# Designing a nanobody against a Streptomyces colicin immunity domain-containing protein

Target, a colicin immunity domain-containing protein from Streptomyces: MNDKAARPRHWKTAREVPEGSGAGMQLDLMRRLSRAEIRPGRFAKQWLDARRKALNEGERIGDHLCRALNQVFYALDEYAIDPAFREDGDTTDAELLDIVNRTLARIDGTGMK

Starting nanobody, numbered sequentially along the chain: ELQLVESGGGLVQAGGSLTVSCAASGRTIDGYTLGWSRQAPGKERELVAGISLAGRTYYADSVKGRFTISRDNAKNTLYLQMNSLKPEDTAMYYCAAHTGGVSLKKLLEAAEYWGQGTQVTVSG

In silico complex, binder last:
């Protein structure tokens, strides 16, 4: 068994993450949200689908990137995709966007302060 | 499609304990808000407990302090531990799922997927 075949889905940094991977889709969706190219509700649904893809395919990412993506996941925990079920204290569209922007800054190395 | 199958129901004496389980298949439960409802004969279905993507919980007042909801994403299973059971806890227990986040109190109305239920009967 060669060692290369045993670890095809392991990436430490965002630059290493393939575009078509679950993690790559999560990053792309975050950048599209930041650029107003996707609405927050659609972002939330597709981002969670991409996270499920990442888990199902055994993707592994570095701790820094993992912690950064987890910040978005925790924000989505309190974000109601369907406005009909939204309650006081839920994450708003603006709060979700702010968290995504701050997460991207951390991933890109500019959010250290 | 996500499929949900409950198990672990049965007959138990008042004051006793029981755990019911909900095994998911077809998709992993990551990214789903999950919960338990129950329906007693002649009564409306009511939300018992809910658990968010990240593990925040909600309990109906009637079960708070006695019931514990938990999820095990690695085993693709939702649990409800029921302690200090009372005859009024007798019901068919159903697990439910909703894609993504939703207010836990609204899970009954928002649920997209339901199991077929497991009977819990509390005597005494």

All structures and binding outcomes here are computational estimates, and none has been measured.

## Trial 1: R56W

Is R56W in CDR2 predicted to raise, lower or preserve binding?

Result: It lowers predicted binding sharply. The binder's R56 forms salt bridges with target D77 and E78. Tryptophan cannot pair with these acids, which may be why the variant cannot be placed reliably. The starting design remains the incumbent, the best so far.

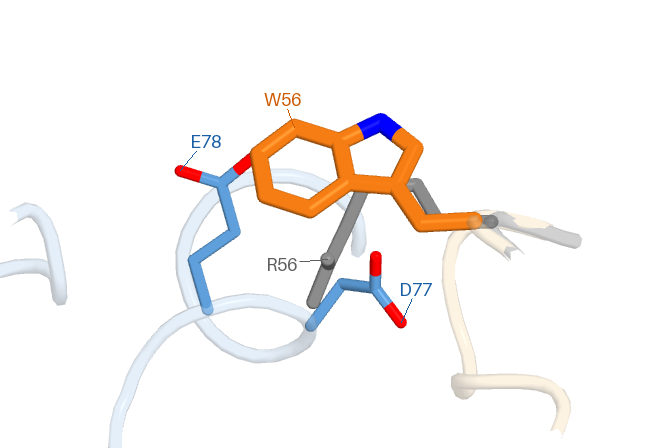
R56W overlaid on the incumbent's pose, with the old side chain gray, the new one orange and target D77 and E78 blue. Only one of the repeated predictions is pictured each time, with dashes for its possible hydrogen bonds; the description keeps to bonds found in a majority of the models.

## Trial 2: Y32P

Would Y32P in CDR1 be expected to mature affinity?

Result: No, predicted affinity erodes severely. The tyrosine only grazes target R52, yet with proline the binding mode becomes uncertain. Proline's constrained backbone may distort the loop.

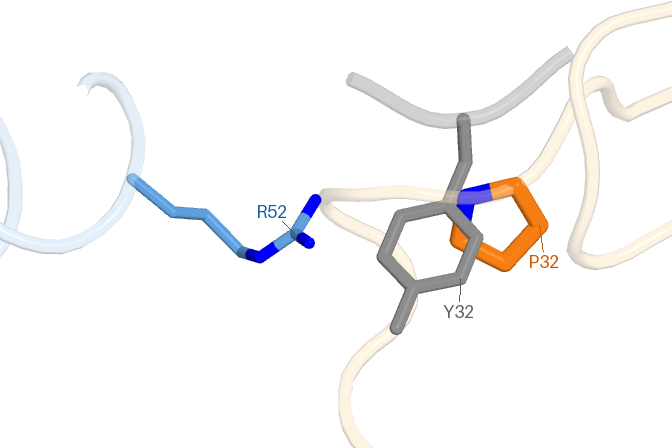
Y32P beside target R52.

## Trial 3: G31W

Does G31W in CDR1 strengthen or weaken the modelled complex?

Result: It weakens it greatly. The glycine lies just within reach of target L48, and the variant has no dependable placement. There is probably too little room for an indole ring.

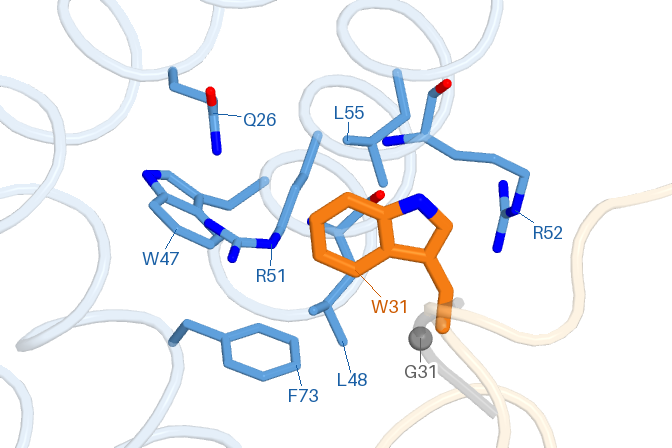
G31W overlaid on the incumbent's pose, among target L48, R51, R52 and F73.

## Trial 4: R56D

Does R56D raise, lower or preserve computed binding?

Result: It lowers it. Aspartate puts a negative charge where arginine pairs with target D77 and E78, and no convincing pose emerges. As with tryptophan, the lost salt bridges are a likely cause.

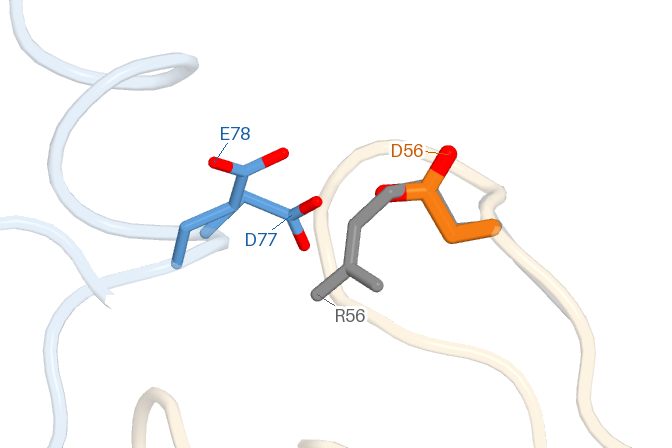
R56D overlaid on the incumbent's pose, beside target D77 and E78.

## Trial 5: H98K

Would H98K in CDR3 count as an affinity-maturing replacement?

Result: Yes, predicted affinity rises greatly, and this variant becomes the incumbent. Histidine makes no lasting contact, while lysine just reaches target D82. Attraction between opposite charges may help, but so marginal a contact hardly explains the size of the gain.

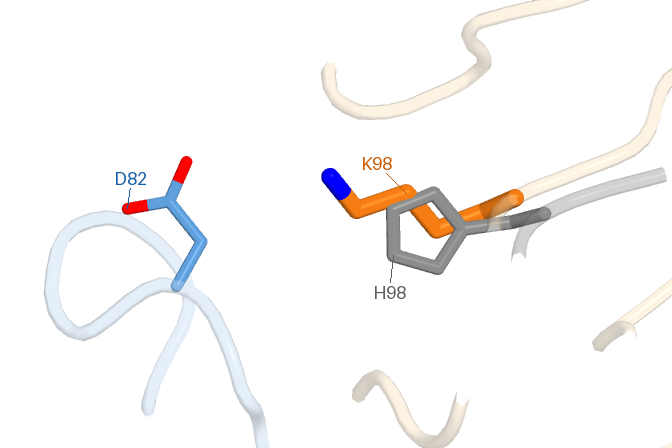
H98K near target D82.

## Trial 6: G101V

Is G101V in CDR3 predicted to strengthen or weaken the complex?

Result: The modelled complex is much weaker. Glycine skims target L76, D77, Y79, A80 and I81. Valine presses against D77, while binder L53 loses its packing there and binder A54 meets target F73. Added bulk seems to disturb neighbouring CDR2.

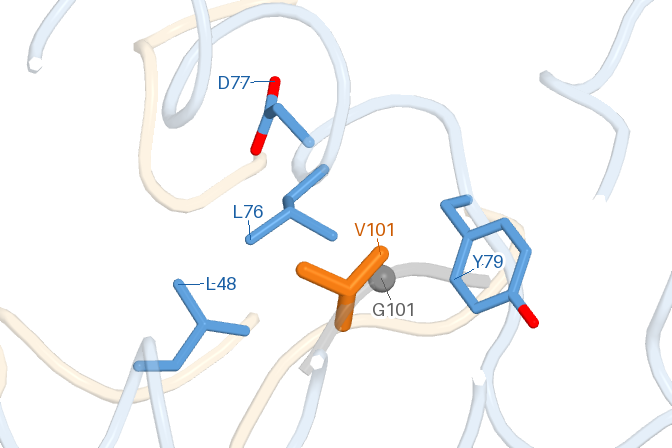
G101V with target L48, L76, D77 and Y79.

## Trial 7: G100F

Should G100F in CDR3 be expected to raise, lower or preserve binding?

Result: It lowers predicted binding. Glycine only brushes target L48 and I81, whereas phenylalanine rests against both and K45. However, binder L53 again loses its packing with target D77, so the new contacts may come at the expense of the existing fit.

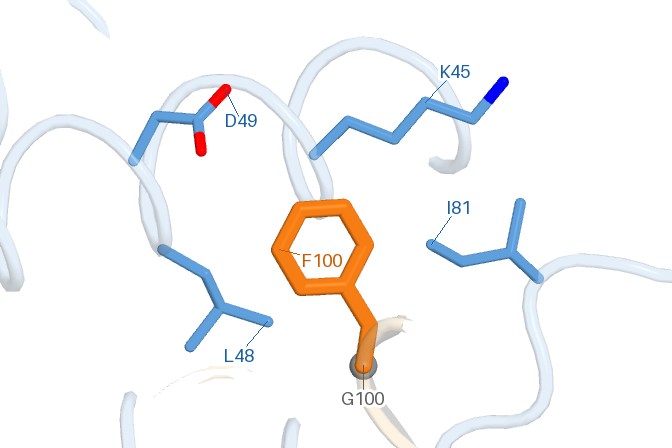
G100F with target K45, L48, D49 and I81.

## Trial 8: R56F

Is R56F likely to mature affinity?

Result: No, computed affinity falls steeply. The salt bridges to target D77 and E78 give way to a glancing contact with D77, although binder D30 gains packing against target R52. Together, the replacements at position 56 suggest that this acidic patch wants a positive partner.

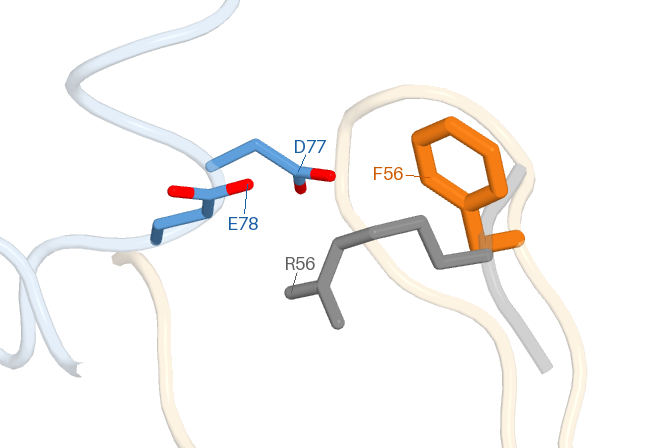
R56F beside target D77 and E78.

## Trial 9: S103G

Does S103G in CDR3 make the predicted complex stronger or weaker?

Result: Far weaker. Serine nestles against target E87 and hydrogen-bonds to it, while glycine keeps no stable contact. Binder V102 also leaves target F85, though binder Y32 settles against target R52. The serine probably helps anchor this stretch of CDR3.

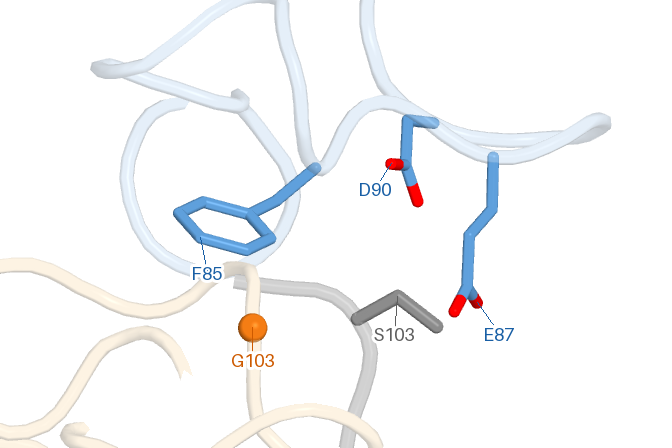
S103G with target F85, E87 and D90.

## Trial 10: T99V

Does predicted binding rise, fall or hold with T99V in CDR3?

Result: It falls. Threonine lightly touches target I81, and the similarly shaped valine grazes K45 and I81. Losing the hydroxyl near a charged surface may matter, but these faint contacts do not settle the cause.

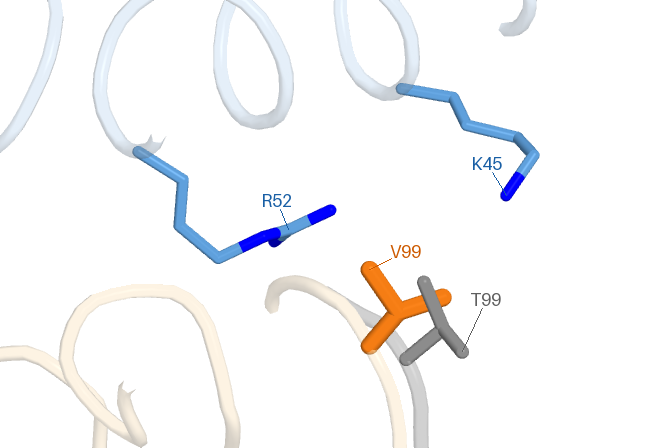
T99V near target K45 and R52.

## Trial 11: L53F

Would L53F in CDR2 be considered affinity-maturing?

Result: Yes, predicted affinity improves, and L53F joins H98K in the incumbent. Leucine lies against target L48, F73 and D77. Phenylalanine trades L48 for L76 and keeps the backbone hydrogen bond to D77, so its ring may fill this largely hydrophobic patch better. Binder D30 and Y32 also gain contacts with target R52, and D30 with target F73.

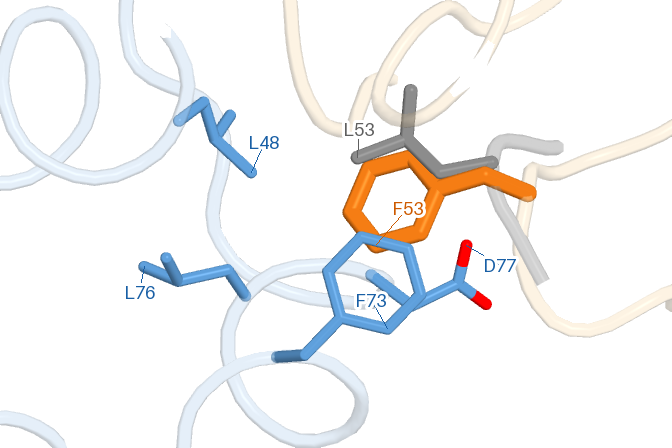
L53F among target L48, F73, L76 and D77.

## Trial 12: F53R

Does F53R tighten or loosen the modelled complex?

Result: It loosens it drastically. The ring that sits against target F73, L76 and D77 is gone, and the binder's position becomes uncertain. Even with an acid nearby, burying a charge among hydrophobic residues is probably costly.

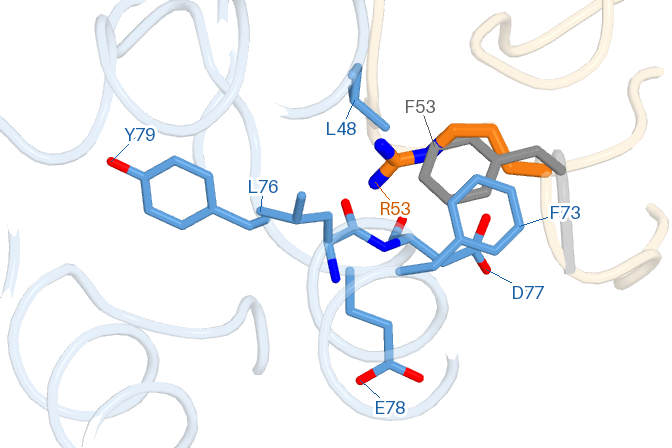
F53R overlaid on the incumbent's pose, among target L48, F73, L76 and D77.

## Trial 13: F53S

Is F53S computed to raise, lower or preserve binding?

Result: It lowers computed binding greatly, leaving no trustworthy pose. Serine is presumably too small and polar to cover target F73 and L76. With arginine also faring poorly, the position appears to favor hydrophobic bulk.

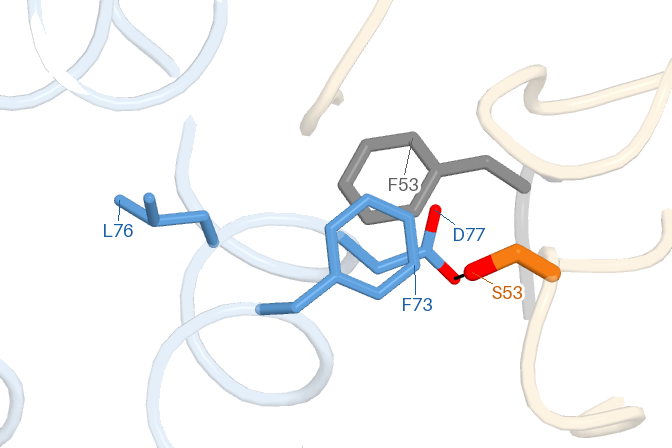
F53S beside target F73, L76 and D77.

## Trial 14: D30K

Would D30K in CDR1 mature affinity?

Result: No, it erodes predicted affinity heavily. Lysine keeps the backbone hydrogen bond to target R52 and the contact with L55, but loses aspartate's salt bridge to R51 and packing with F73. Binder F53 gains target L48, while binder K106 loses its contact with target F85 and its salt bridge to E87. A positive charge likely sits poorly beside the target's arginines.

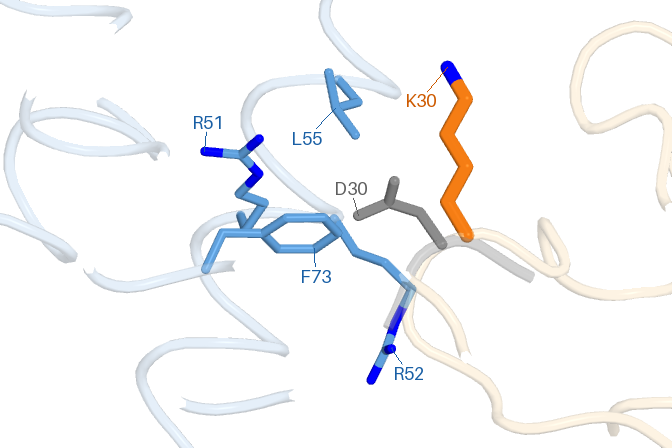
D30K with target R51, R52, L55 and F73.

## Trial 15: K106L

Does K106L in CDR3 strengthen or weaken the computed complex?

Result: It does neither appreciably, so the incumbent keeps K106. Leucine retains the packing against target F85 and E87 without the salt bridge to E87, suggesting that packing matters more than charge here.

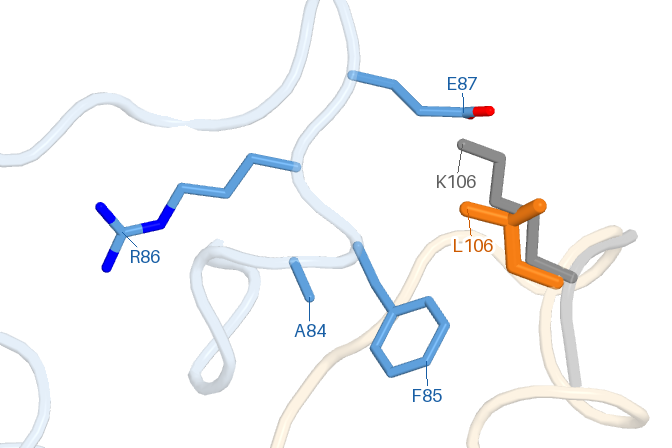
K106L beside target F85 and E87.

## Trial 16: T99D

Does T99D raise, lower or preserve predicted binding?

Result: It raises it, and T99D enters the incumbent. Where threonine merely brushes target I81, aspartate forms salt bridges with target K45 and R52. Binder R27 also pairs with target D49. These gains apparently outweigh the new acid's closeness to D49 and binder D30's lost contact with target F73.

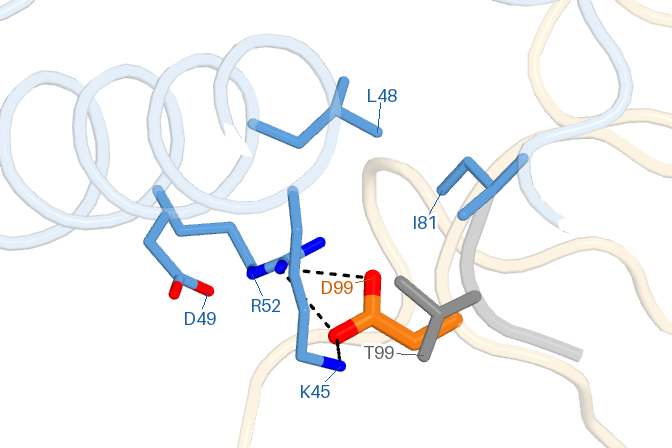
T99D among target K45, D49, R52 and I81.

## Trial 17: D99S

Would D99S qualify as affinity-maturing?

Result: No, predicted affinity declines. Serine only skims target R52 and I81, and the salt bridges to K45 and R52 disappear. Binder R27 loses its pairing with target D49, along with its unfavorable proximity to R52. A hydroxyl seems a poor substitute for a negative charge here.

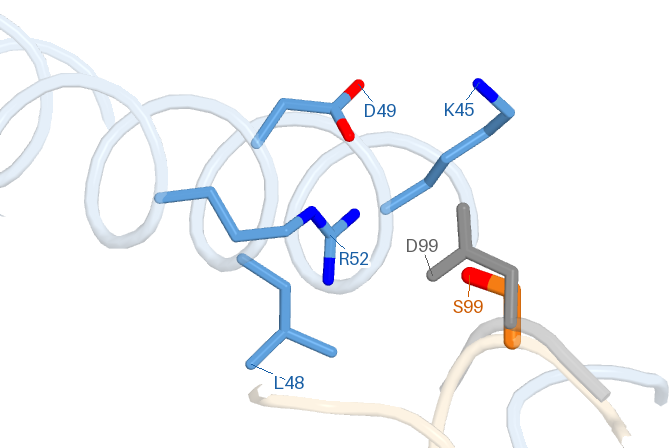
D99S near target K45, L48, D49 and R52.

## What this target wants from a binder

The best design overall carries L53F, H98K and T99D, and is predicted to bind far better than the start.

Final sequence: ELQLVESGGGLVQAGGSLTVSCAASGRTIDGYTLGWSRQAPGKERELVAGISFAGRTYYADSVKGRFTISRDNAKNTLYLQMNSLKPEDTAMYYCAAKDGGVSLKKLLEAAEYWGQGTQVTVSG

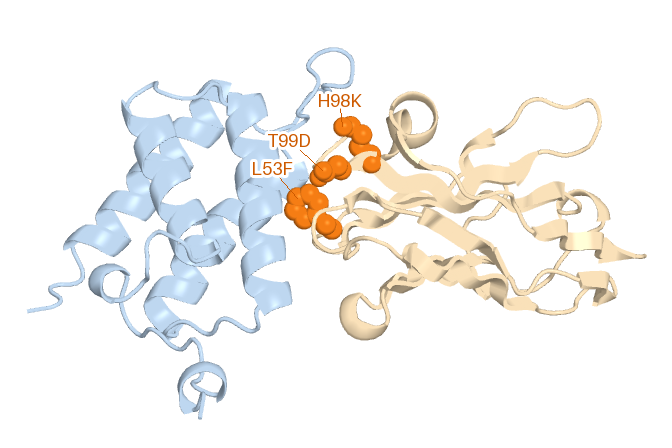
The final complex, with the target pale blue, the binder pale orange and the side chains from L53F, H98K and T99D as orange spheres.

In CDR2, the predictions favor a large hydrophobic residue at position 53, with phenylalanine the best tried, against target L48, F73 and L76. They also favor arginine at 56 to pair with target D77, which hydrogen-bonds to binder S52 and the backbone at 53 and 54.

The target's basic residues are best met by acids: binder D30 opposite R51, and binder D99 opposite K45 and R52. Lysine is favored over histidine at binder position 98, for reasons the contacts leave unclear. At the target's F85 and E87 loop, the predictions favor keeping the hydrogen bond from binder S103, while position 106 accepts lysine or leucine.

The predictions argue against bulky replacements for binder G31, G100 and G101, proline at 32, arginine or serine at 53, aromatic residues at 56, and charge reversal at 30 or 56.